# Substitutions in a nanobody against a sulfur relay protein

Target, a TusE/DsrC/DsvC family protein from Mailhella: MAEVSYEGKTFEVDEDGFLLRFDDWCPEWLDYVKESEGIAELSDDHKKVIDFLQDYYKKNGIAPMVRIMTKNTGYKLKDIYALFPSGPGKGACKMAGLPKPTGCV

Starting nanobody: EVQLVESGGGLVQPGGSLRLSCAASGRTSSIYYMGWFRQAPGQEREFVALIDWDTGDPDYSDSAKGRFTISRDNAKNTVYLQMNSLKPEDTGVYFCAAIDINSNDPDYWGQGTQVTVSS

The predicted pose of the binder on its target:
């Protein structure tokens, strides 16, 4: 377990920098990951992916796998990488405040 | 555990072509996507192309679309990248990558094969 500080807020993160508790997600977390990913501004497309991920996690208690993400958002994998350079996990899921996808599946 | 072995890199002039191959071995039944990322000196690895292992549907980065073709041979557990109309900007180390069904990001990487596009 580690900590990250950003603009006066402290976040507990796992070994890979994912937020430990989804309930700690806030706009400052979003800005932190956005800046660390080199994303200048979040578009409506970014927000759609993030909203889907958070809604899915609230309903199911786990992060969605890539095929679920692409099927339900209508974005192809290429679009996810264009929006989130670090990819579906370290980019999109992390920014959405979800835990690292580590399945028992 | 999956092992990925790339081949086919080299030096080519602008406008030329190369065909990369990546053979997967080990527990390949858990592979979900397979494809290619590249890394130019001083830059992060970037997505080039991925193919859905079950459906064969490809996805390409904007820089690759129209010039590169990803394909697969399921019998050989091999993915190919045909690169045409190569530009100096395509220079870099090309890494084969595989995404496991239990993950959202590549879990397995090859050693990389150098592609150099220079006159």
């Amino acid at each position: 377990m580690a900590e990250v500080s950003y603009e006066g807020k402290t976040f507990e993160v796992d070994e890979d920098g994912f937020l430990l508790r989804f309930d700690d997600w806030c706009p400052e977390w979003l800005d932190y990951v956005k800046e660390s990913e080199g994303i200048a501004e979040l578009s409506d497309d970014h927000k759609k992916v993030i909203d889907f991920l958070q809604d899915y996690y609230k309903k199911n208690g786990i992060a969605p796998m890539v095929r679920i993400m692409t099927k339900n958002t209508g974005y192809k994998l290429k679009d996810i990488y264009a929006l989130f350079p670090s990819g579906p996990g370290k980019g999109a899921c992390k920014m959405a405040g979800l835990p690292k996808p580590t399945g028992c599946v | 555990e999956v092992q990925l072995v790339e081949s086919g890199g080299g030096l080519v002039q602008p406008g030329g072509s190369l065909r990369l191959s990546c053979a997967a071995s080990g527990r390949t039944s858990s592979i979900y996507y397979m494809g290619w990322f590249r890394q130019a000196p001083g830059q992060e690895r970037e997505f080039v192309a991925l193919i859905d292992w079950d459906t064969g549907d490809p996805d390409y980065s904007d820089s690759a679309k129209g010039r590169f073709t990803i394909s697969r041979d399921n019998a050989k557990n091999t993915v190919y990248l045909q690169m045409n109309s190569l530009k100096p900007e395509d220079t870099g180390v090309y890494f084969c990558a595989a995404i496991d069904i239990n993950s959202n990001d590549p879990d397995y990487w090859g050693q990389g094969t150098q592609v150099t596009v220079s006159s």

The site spans target P64–T70, K76–Y81, S86–C93 and the P101–V105 tail. The nanobody initially meets it with all three CDR loops and framework residues F37 and F47. Numbering is sequential along each chain, rather than by an antibody scheme. All structures and binding changes here are computed predictions, not observations.

## Step 1

Problem: Does combining Y33→W in CDR1 with D105→G in CDR3 improve predicted binding?

Solution: No, it makes it far worse. Binder Y33 rests against target V66 and L77, while D105 hydrogen-bonds to the backbone of target G89 and K90. The variant has no reliable placement, and either substitution could be responsible.

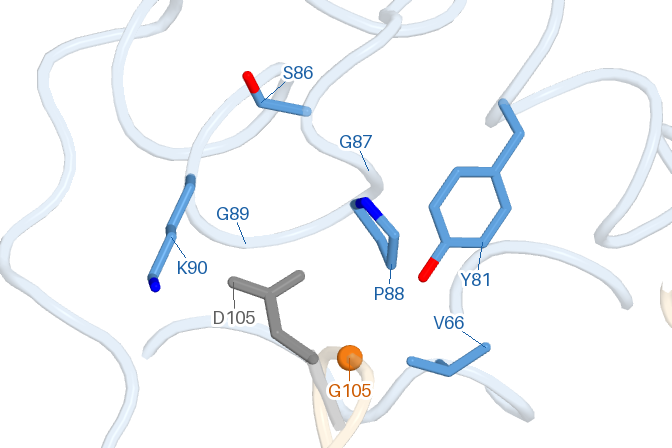
D105→G near target G89 and K90, with the old side chain gray, the new orange and target residues blue. Dashes in these pictures mark polar contacts in a single prediction; the text goes by what most predictions agree on, which may be fewer bonds.

## Step 2

Problem: True or false: N104→T with D107→S, both in CDR3, strengthens predicted binding.

Solution: True, it improves. The compact threonine keeps asparagine's hydrogen bond to the target P64 backbone, leaves target M65 and V66, and meets G89. Binder S103 gains a backbone-to-backbone bond with target V66. Binder S107 grazes the target's tail, where aspartate had no lasting contact. Credit cannot be divided, and both carry forward in the current lead.

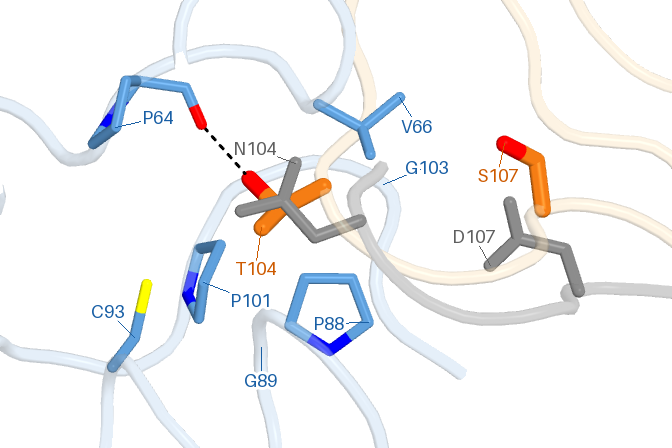
N104→T and D107→S with target P64, V66, P88 and G103.

## Step 3

Problem: Pick the right word for the predicted binding of the CDR2 variant P58→R: stronger or weaker?

Solution: Neither; about equal. Proline only brushes target K76, and arginine finds no lasting partner, suggesting a peripheral position. P58 stays.

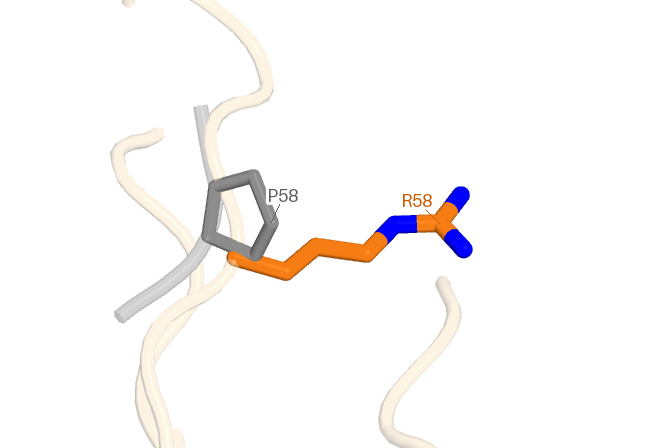
P58→R, with no target residue near enough to draw.

## Step 4

Problem: Does T104→F in CDR3 improve predicted binding?

Solution: No, it makes it much worse. The ring reaches more of the target, including L53, M69 and C93, but cannot hydrogen-bond to target P64. Binder S103 also loses its bond to target V66. Extra packing apparently fails to replace these backbone bonds.

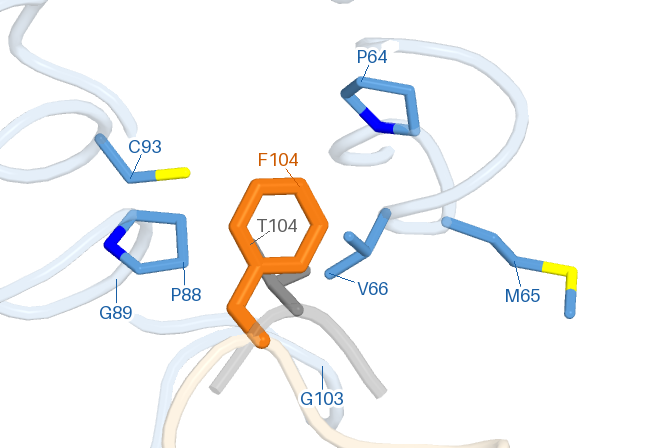
T104→F among target P64, M65, V66 and C93.

## Step 5

Problem: True or false: T104→W strengthens predicted binding.

Solution: False; it gets far weaker. Tryptophan packs widely and, like threonine, hydrogen-bonds to target P64, so that bond is not sufficient. Binder S103 again loses its bond to target V66, suggesting that bulk displaces the loop.

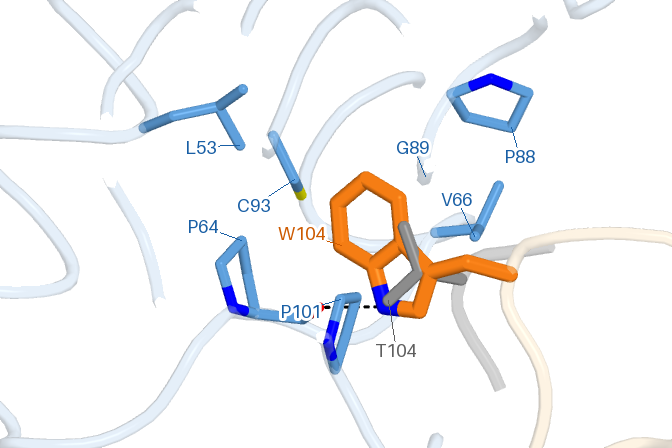
T104→W among target L53, P64, V66 and P88.

## Step 6

Problem: Is the CDR2 variant L50→I predicted to bind more strongly or more weakly?

Solution: More strongly. Both hydrophobic side chains lie against target L77. Binder Y32 gains a backbone hydrogen bond to target R67, while binder D59 loses its bonds to the backbone of target L77 and K78. This exchange does not clearly explain the gain. I50 joins the current lead.

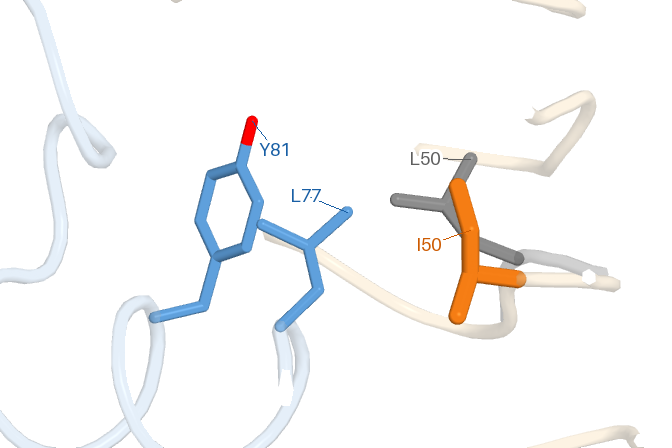
L50→I beside target L77 and Y81.

## Step 7

Problem: Does D52→E in CDR2, together with T104→Y, improve predicted binding?

Solution: No, it makes it far worse. Glutamate preserves the salt bridge to target R67, though binder D54 loses its own. Tyrosine keeps the bond to target P64 and widens the packing, but binder S103 loses its bond to target V66. This resembles the other rings at 104, although E52 may contribute.

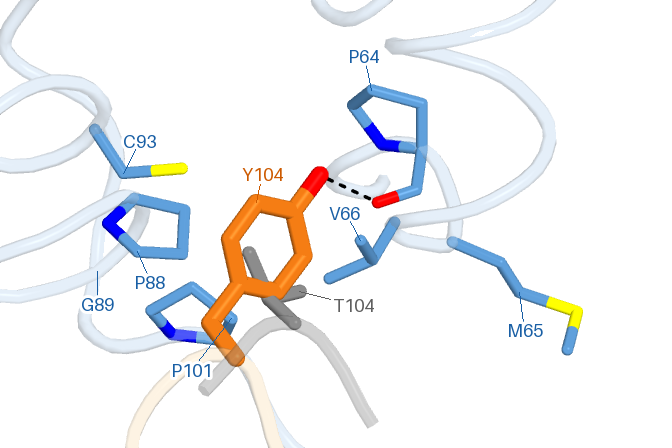
T104→Y among target P64, M65, V66 and P101.

## Step 8

Problem: True or false: Y32→D in CDR1 with D105→Y in CDR3 strengthens predicted binding.

Solution: False; it gets weaker. Binder D32 forms a salt bridge with target R67, but the backbone bond from position 32 and the bridge from binder D54 disappear. Binder Y105 trades aspartate's backbone partners, target G89 and K90, for P101. Either trade could be costly.

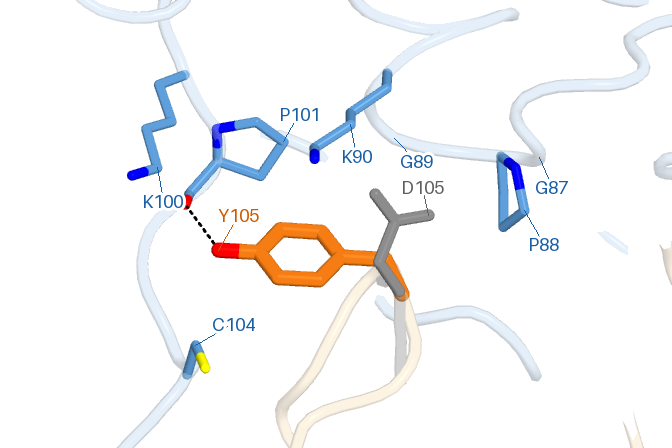
D105→Y near target G89, K90, P101 and C104.

## Step 9

Problem: Pick the right word for the D105→L variant's predicted binding: stronger or weaker?

Solution: Weaker, by a wide margin, and the complex cannot be modelled with confidence. Leucine is near aspartate in size but cannot accept hydrogen bonds from the backbone of target G89 and K90. This lone substitution suggests that those bonds anchor CDR3.

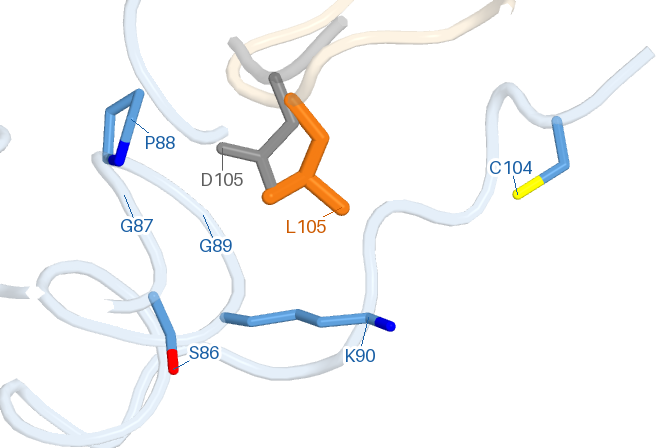
D105→L beside target P88, G89 and K90.

## Step 10

Problem: Does T104→M improve predicted binding?

Solution: No, it makes it worse, though less so than the rings. Methionine reaches target M69 and C93 but gives up the bond to P64, and binder S103 loses its bond to target V66. Flexibility may soften the cost of a longer side chain.

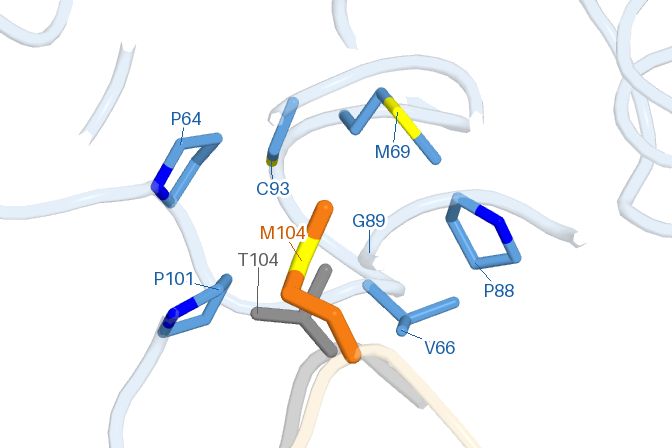
T104→M among target P64, V66, M69 and C93.

## Step 11

Problem: True or false: N102→D in CDR3 strengthens predicted binding.

Solution: True, it improves. Asparagine only skims target M65 and T102, whereas aspartate settles against M65. Binder I101 now packs against target R67 and bonds to it through its backbone, while binder Y32 loses its hydrogen bond and D52 and D54 their salt bridges to that arginine. The negative charge may help draw R67 toward CDR3. D102 enters the current lead.

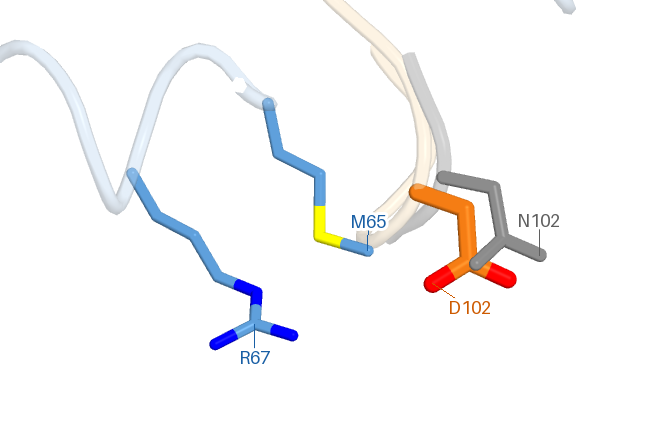
N102→D beside target M65 and R67.

## Step 12

Problem: For D102→R, is predicted binding stronger or weaker?

Solution: Weaker. Arginine leaves target M65 for C104. Binder I101 loses its hold on target R67, although binder D52 regains its salt bridge. A positive charge plausibly sits poorly so near R67.

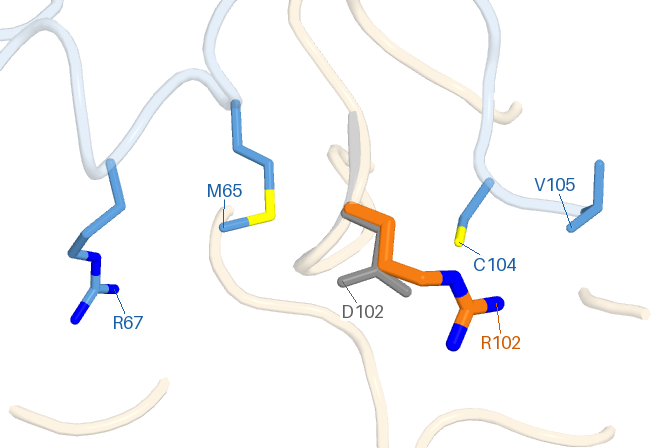
D102→R with target M65, R67, C104 and V105.

## Step 13

Problem: Does P106→A in CDR3 improve predicted binding?

Solution: No, it makes it worse. Both residues only graze the target's tail. Binder D105 gains contacts with target Y81 and P88, while binder T104 leaves P88. The contacts give no clear explanation, but proline's rigidity may help shape the loop.

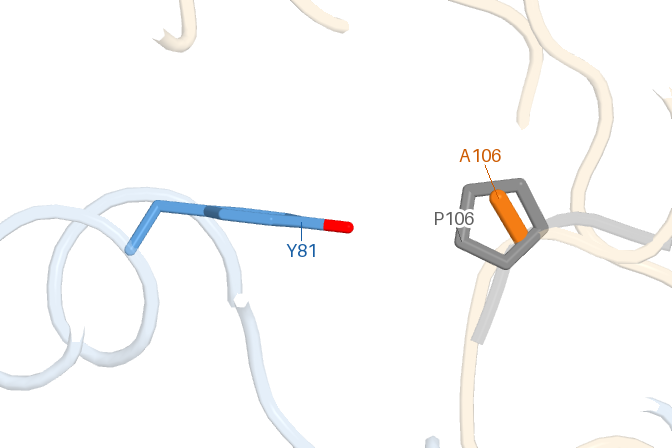
P106→A near target Y81.

## Step 14

Problem: True or false: I101→R in CDR3 strengthens predicted binding.

Solution: False; it is essentially unchanged. Isoleucine's packing against target R67 disappears, but the backbone hydrogen bond survives. The main chain seems to matter more here than the side chain. I101 stays.

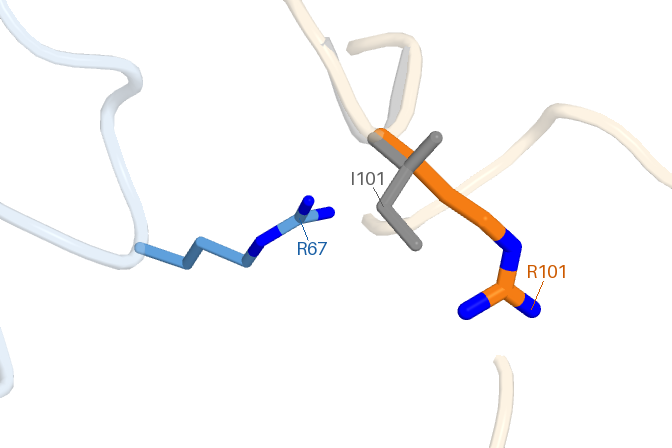
I101→R beside target R67.

## Step 15

Problem: Pick the right word for the predicted binding of the CDR2 variant D59→Y: stronger or weaker?

Solution: Much weaker. Aspartate forms a salt bridge with target K76 and lies against K78. Tyrosine abandons K76 and extends to target Y81 and A82. The nanobody shifts, separating its Y33 from target V66 and its F47 from target K78. Lost charge and added bulk may both matter.

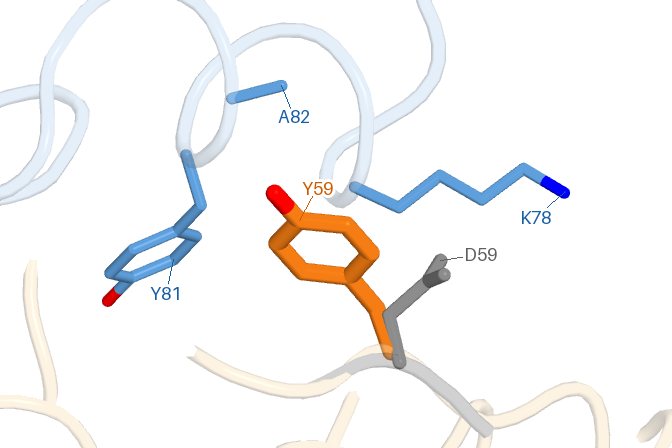
D59→Y near target K78, Y81 and A82, with the old binder laid onto the new pose.

## Step 16

Problem: Does S103→N with T104→N, both in CDR3, improve predicted binding?

Solution: No, it makes it far worse. The bonds to target V66 and P64 persist, but serine's bond to the target G103 backbone is lost. Binder I101 releases target R67, which returns to binder D52 and D54. The reversal at 104 fits step 2, but neither step isolates that position.

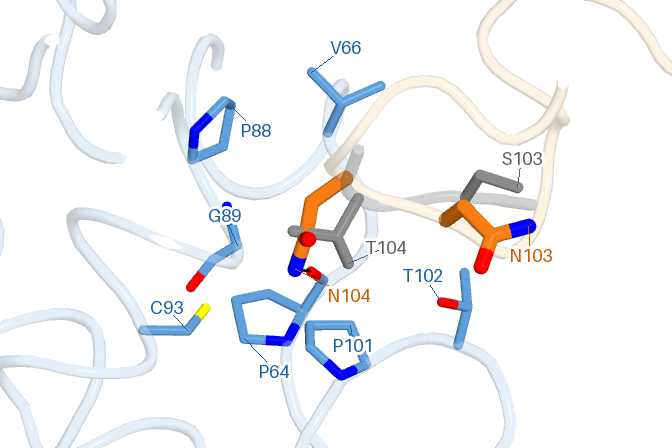
S103→N and T104→N with target P64, V66, P88 and T102.

## Step 17

Problem: True or false: D59→W strengthens predicted binding.

Solution: False; it gets far weaker. Tryptophan touches target K78 and A82 but forfeits the salt bridge to K76. As with tyrosine, binder Y33 and F47 lose contacts, and here I101 also loses its bond to target R67. A small acid appears to suit these lysines better than a ring.

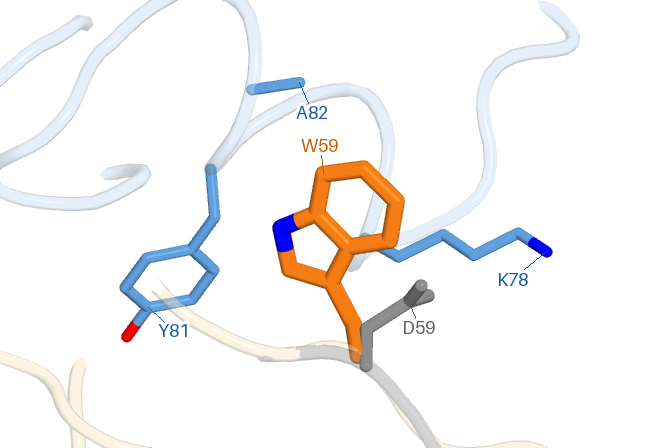
D59→W near target K78, Y81 and A82, with the old binder laid onto the new pose.

## What this target wants

The best design comes from step 11 and carries L50→I, N102→D, N104→T and D107→S. It has a confidently modelled interface and is predicted to bind far better than the start.

Final nanobody: EVQLVESGGGLVQPGGSLRLSCAASGRTSSIYYMGWFRQAPGQEREFVAIIDWDTGDPDYSDSAKGRFTISRDNAKNTVYLQMNSLKPEDTGVYFCAAIDIDSTDPSYWGQGTQVTVSS

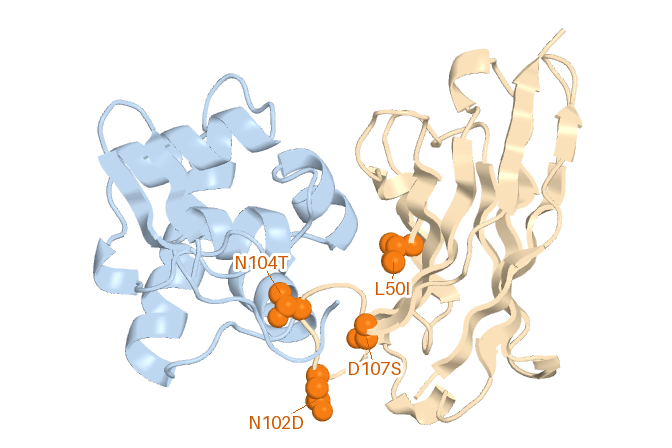
The final complex, with the target pale blue, the binder pale orange and the changed side chains as orange spheres.

The predictions favor a CDR3 that hydrogen-bonds to the target's backbone through short polar residues. Binder S103 meets target V66 and G103, T104 meets P64, D105 meets G89 and K90, and S107 meets G103. They also favor aspartate at binder 102, near target M65 and R67, and proline at 106. Binder positions 58 and 101 both tolerate arginine.

Outside CDR3, the modelled interface pairs binder D59 with target K76 and favors isoleucine over leucine at binder 50, against target L77. Binder Y32, Y33, F37 and F47 supply aromatic packing on target V66, R67, L77, K78 and Y81, though none is tested alone.

The predictions argue against bulk at binder 104, replacing the acid at 105, arginine at 102 and rings at 59. More packing or an extra salt bridge to target R67 is not, by itself, a sign of stronger predicted binding.